A surface that mixes charged and nonpolar side chains poses a problem for a binder: covering the nonpolar groups sheds water favorably, but burying a charge without a partner is costly. The site on this DUF2513 domain-containing protein from Chloroflexota was such a surface, spread over helices, strands and loops. The binder was an antibody Fv. All structures and outcomes below came from computational prediction, and none from experiment.

Target sequence: MKGPLDHPEARLLLAGLARGGRLRDARDLEGVKRVTFELDGEARAVSPEAVAALVAAGLIDSNKKFPSATYWLTEAGKRAAAARALPRQGPLNTD

Starting design: VH: QVQLKQSGPGLVQPSQSLSITCTVSGFSLTSYEVHWVRQSPGKGLEWLGVIFEGGGTDYNTPFTSRLSINKDNSKSQVFFKMNSLQSNDTAIYYCARPLGFLFQALGYWGQGTLVTVSA VL: DILLTQSPVILSVSPGERVSFSCRASQSISDKLHWYQQRTNGSPRLLIKYATQSVDGIPSRFSGSGSGTDFTLSINSVESEDIADYYCQQTYSYPYTFGAGTKLELK

Binder residues are labelled heavy or light, and all others belong to the target. Numbering is sequential along each chain.

## Round 1: heavy 100 and 102

Heavy G100D + L102V was predicted to weaken affinity. In CDR-H3, leucine 102 had packed against target L12 and F37 and hydrogen-bonded through backbone to R44, whereas the shorter valine only packed on R44. The aspartate, replacing a glycine with no steady contact, sat near the like charge of E42. Lost packing, repulsion or both could have been responsible.

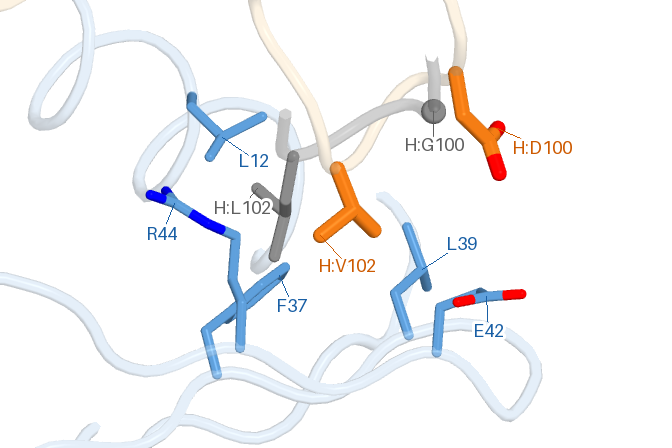
Heavy G100D + L102V near target L12, F37, E42 and R44, with old side chains gray, new ones orange and target residues blue. Here and below, any dashes link polar atoms that lie close in one sampled model; the discussion ignores those that don't recur across predictions.

## Round 2: heavy 101

Of the running best and the heavy F101L variant, neither was clearly the better predicted binder. The phenylalanine had covered target A15, G16, R19 and L39, while leucine kept only R19 and L39. The pose shifted and heavy L102 gained L39 and E42, perhaps compensating. The starting design was retained.

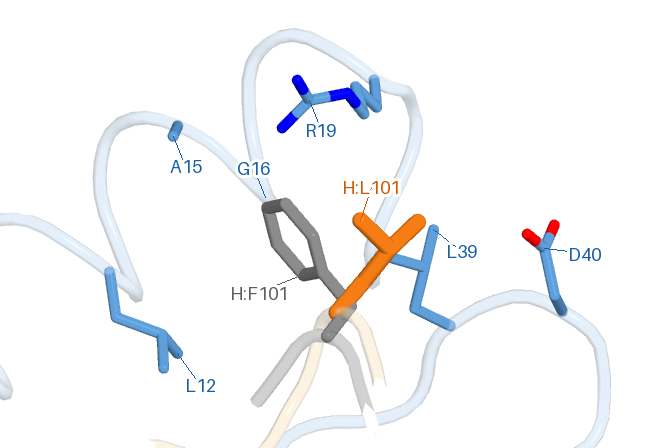
Heavy F101L near target A15, G16, R19 and L39.

## Round 3: heavy 101 and light 91

With heavy F101D + light T91Y introduced, predicted affinity fell sharply. No reliable pose emerged, so explanations were tentative. Aspartate brought charge to a largely nonpolar patch, and tyrosine added bulk in CDR-L3 where threonine had only grazed target P8.

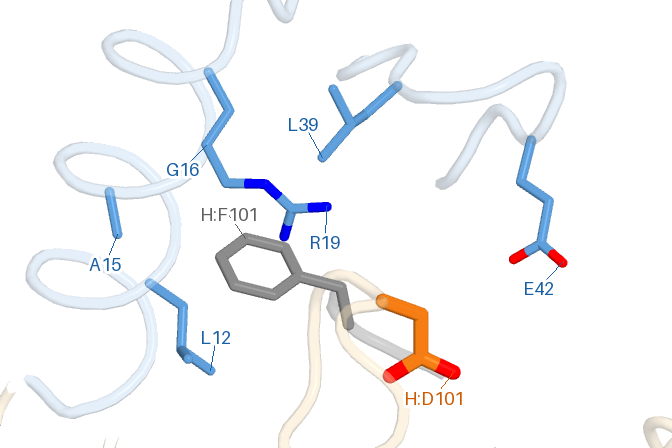
Heavy F101D near target L12, A15, R19 and L39.

## Round 4: heavy 31 and light 53

Here heavy S31R + light Q53E raised predicted binding, and the variant became the running best. In CDR-H1, arginine kept the serine's backbone hydrogen bond to target R19 and, despite that neighbor's like charge, formed a salt bridge with D40. In CDR-L2, glutamate paired with R44 where glutamine had made no steady contact. Either new pairing may have outweighed heavy D58's loss of R88 as the pose shifted.

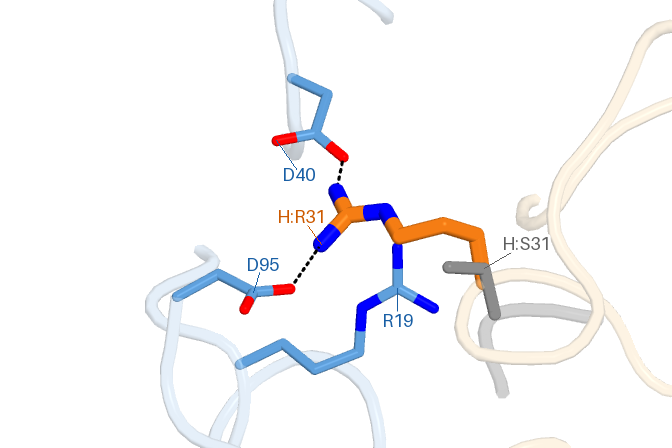
Heavy S31R near target R19 and D40.

## Round 5: heavy 31 and light 50

On acquiring heavy R31E + light Y50W, the binder was expected to form a less stable complex. Glutamate gave up the bridge to target D40 and merely brushed R19. Tryptophan lost the tyrosine's packing on R44, and the shifted pose also broke the bridge from light E53 to R44. The cost could not be divided between the substitutions.

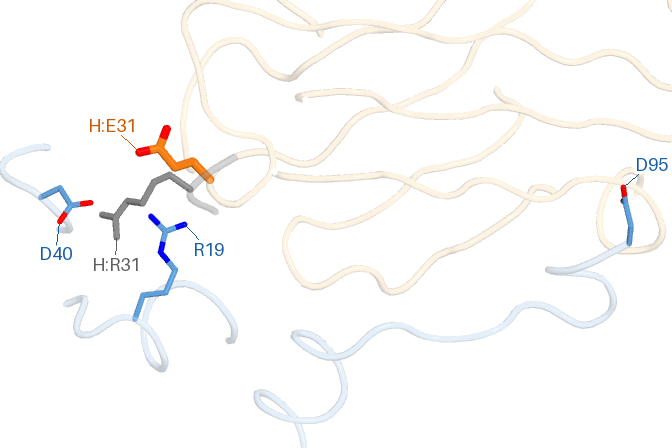
Heavy R31E near target R19 and D40.

## Round 6: light 53 and 94

Light E53K + Y94Q greatly weakened predicted affinity. The model found no dependable arrangement for the complex. Lysine would have faced target R44 with a like charge, and glutamine lacked the CDR-L3 ring that had rested on D6 and P8; both were plausible causes.

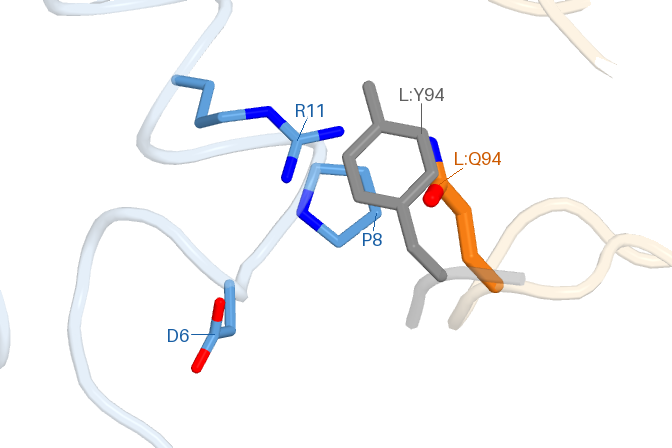
Light Y94Q near target D6, P8 and R11.

## Round 7: heavy 54

Between the running best and heavy G54A, the prediction favored neither, and glycine stayed. This CDR-H2 residue had grazed target P87 and R88, whereas alanine packed on A85. Heavy D58 gained a salt bridge to R11 while light E53 lost its bridge to R44, suggesting that the latter could be traded for other contacts.

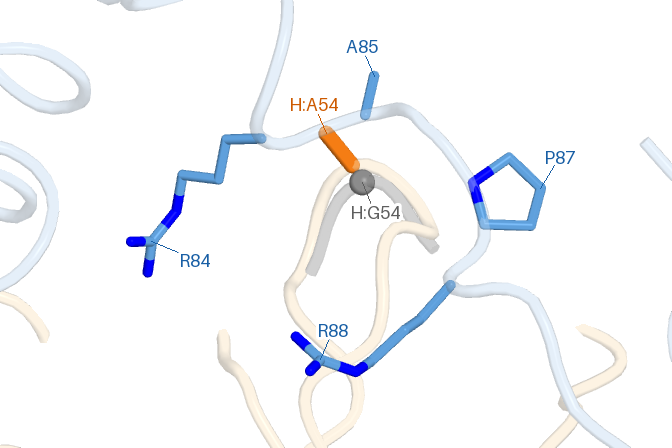
Heavy G54A near target A85, P87 and R88.

## Round 8: light 50 and 53

With light Y50H + E53S in place, computed affinity dropped. Tyrosine had packed against target R44 and glutamate had balanced its charge, but neither replacement made steady contact. Abandoning both interactions probably cost more than the shifted pose recovered through a backbone hydrogen bond between light Y92 and H7.

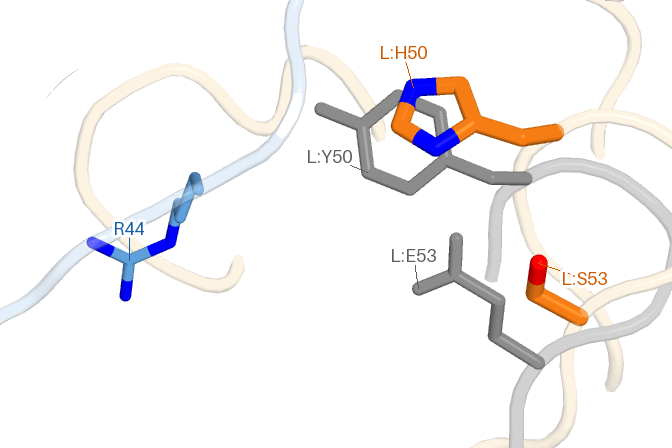
Light Y50H + E53S near target R44.

## Round 9: heavy 31 and 54

Heavy R31P + G54L kept predicted binding about steady and was not adopted. Proline lost the bonds to target R19 and D40, and leucine only skimmed A81, A82 and A85. The pose moved, bringing heavy Q104 against E9. The contacts did not clearly explain the tie, but the D40 bridge was evidently dispensable in this combination.

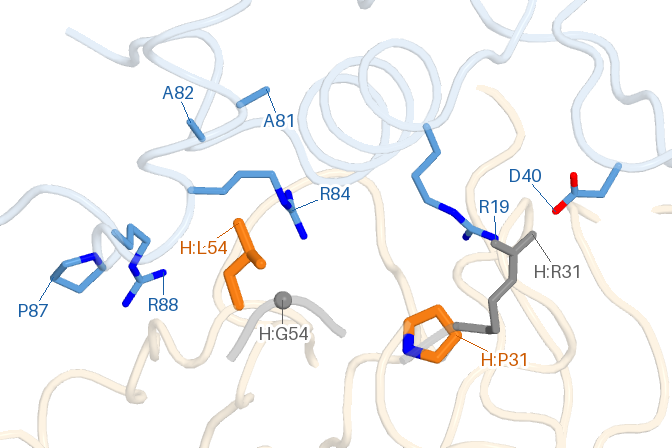
Heavy R31P + G54L near target R19, D40, A81 and A82.

## Round 10: heavy 54 and 101

Given heavy G54N + F101L, the complex was predicted to be more stable, and this variant became the running best. Asparagine hydrogen-bonded to the backbone of target A81 and A83, with a further backbone bond to R84. Leucine kept only L39 from the phenylalanine's broad patch, and the pose shifted.

An amide can satisfy exposed backbone at a helix end, as alanine and leucine side chains cannot. Since heavy F101L had been neutral earlier, asparagine was the likelier contributor, although it was never tested alone.

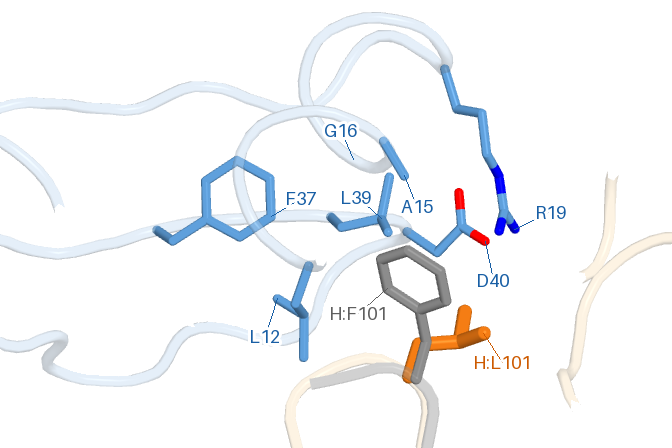
Heavy F101L near target L12, A15, R19 and L39.

## Round 11: heavy 31 and light 94

Heavy R31K + light Y94H reduced predicted affinity. Lysine made a backbone hydrogen bond to target R19 but lost arginine's bridge to D40. Histidine still packed on P8, without the tyrosine's packing and backbone bond at D6. Round 9 had tolerated losing the bridge, which cast some suspicion on the histidine.

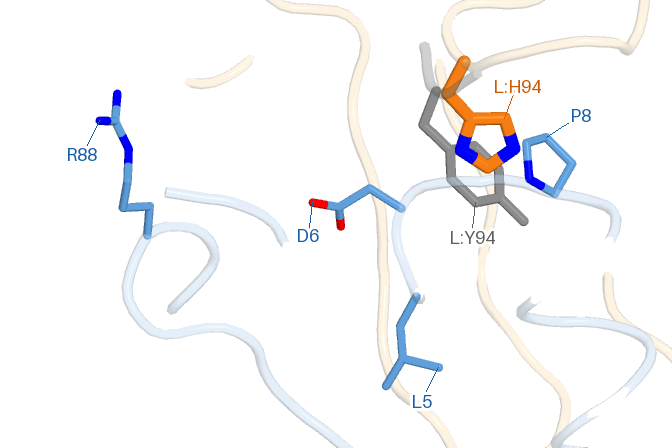
Light Y94H near target D6 and P8.

## Round 12: heavy 104

Of the running best and the heavy Q104L variant, the stronger predicted binder was the variant, which was carried forward. Glutamine in CDR-H3 had packed only on target E9, whereas leucine lay across P8, E9 and L12. A nonpolar side chain probably suited the proline and leucine of this helix face better than an amide. Light Y92 also gained a hydrogen bond to E49.

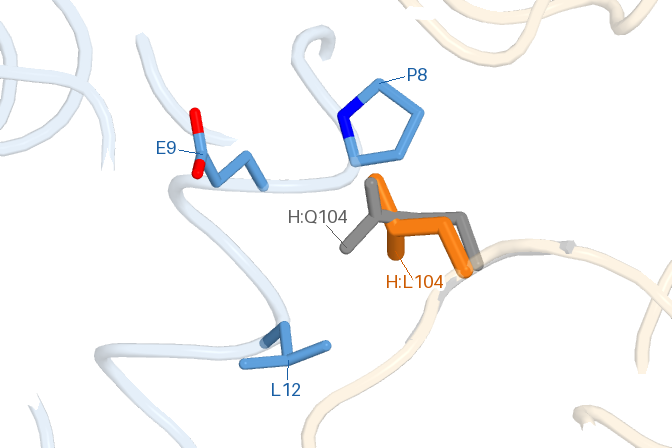
Heavy Q104L near target P8, E9 and L12.

## Round 13: heavy 56 and 104

Once heavy G56S + L104Q was introduced, modelled affinity declined. The restored glutamine made only glancing contact with target P8, E9 and L12, while serine in CDR-H2 exchanged a faint touch on R84 for one on R11. This agreed with round 12, though serine may have shared the cost.

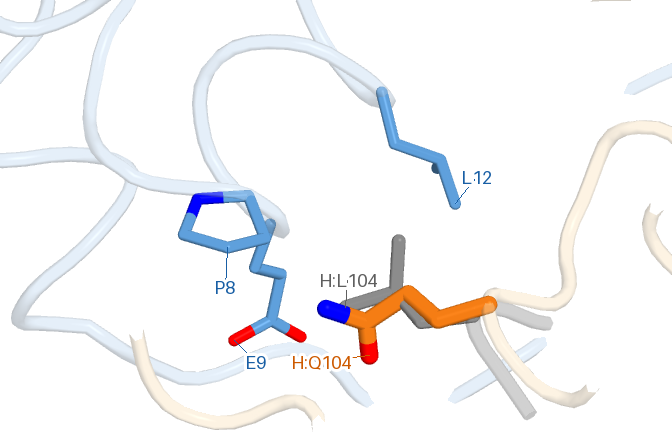
Heavy L104Q near target P8, E9 and L12.

## Round 14: light 93 and 96

Here light S93D + Y96F lowered predicted binding. In CDR-L3, aspartate turned serine's marginal contact with target K2 into a salt bridge, and phenylalanine packed on P8 as tyrosine had. However, heavy L104 and light K32 lost their packing on E9, and light Y92 its bond to E49. The new charge pair apparently did not repay these losses.

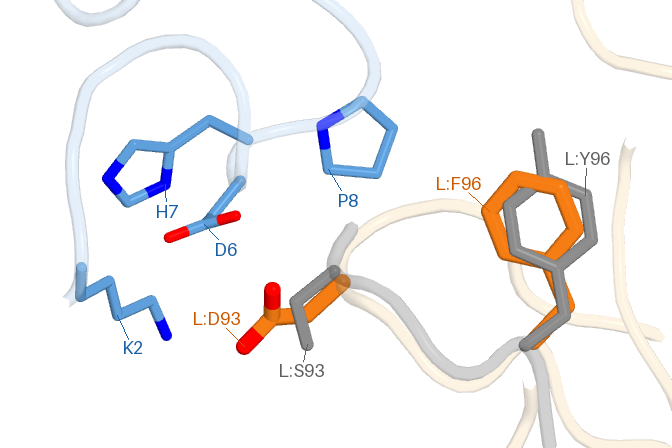
Light S93D + Y96F near target K2, D6 and P8.

## Round 15: light 94

Carrying light Y94T, the binder was expected to form a less stable complex. Threonine only brushed target D6 and P8, losing the tyrosine's packing and backbone bond. As the pose shifted, heavy E53 lost R11 and heavy N54 lost A81 and A83, despite new contacts around R84. This lone substitution suggested that the tyrosine helped position the whole interface.

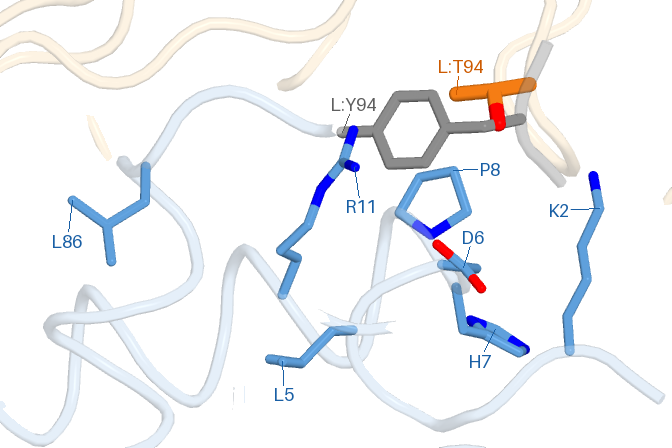
Light Y94T near target D6, P8 and R11.

## The resulting design

The best design came from round 12 and carried heavy S31R + G54N + F101L + Q104L and light Q53E. Its interface was modelled with confidence, and its predicted binding was far better than the start's.

Final design: VH: QVQLKQSGPGLVQPSQSLSITCTVSGFSLTRYEVHWVRQSPGKGLEWLGVIFENGGTDYNTPFTSRLSINKDNSKSQVFFKMNSLQSNDTAIYYCARPLGLLFLALGYWGQGTLVTVSA VL: DILLTQSPVILSVSPGERVSFSCRASQSISDKLHWYQQRTNGSPRLLIKYATESVDGIPSRFSGSGSGTDFTLSINSVESEDIADYYCQQTYSYPYTFGAGTKLELK

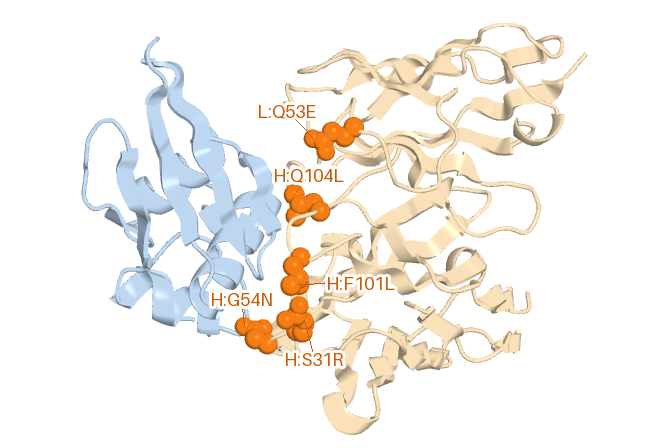
The final complex, with the target pale blue, the binder pale orange and side chains that differ from the start as orange spheres.

## What the target wanted

The predictions favored nonpolar coverage at the center: leucine at heavy 104 on target P8, E9 and L12, leucine at heavy 102 across F37, L39 and R44, and leucine or phenylalanine at heavy 101 on L39. They also favored tyrosine at light 94 against D6 and P8. Heavy 104 and light 94 had the clearest evidence, from single substitutions.

Around this center, the favored design matched polar groups. Asparagine at heavy 54 bonded to target backbone at A81 and A83, while light Y50, light E53 and heavy F103 surrounded R44. Heavy R31 paired with D40, heavy E53 with R11 and light K32 with E9, though not every bridge appeared essential.

The predictions disfavored replacing light Y94 and, on evidence from paired substitutions, placing acids at heavy 100 or 101, shortening heavy L102, replacing light Y50 or setting a positive charge opposite target R44.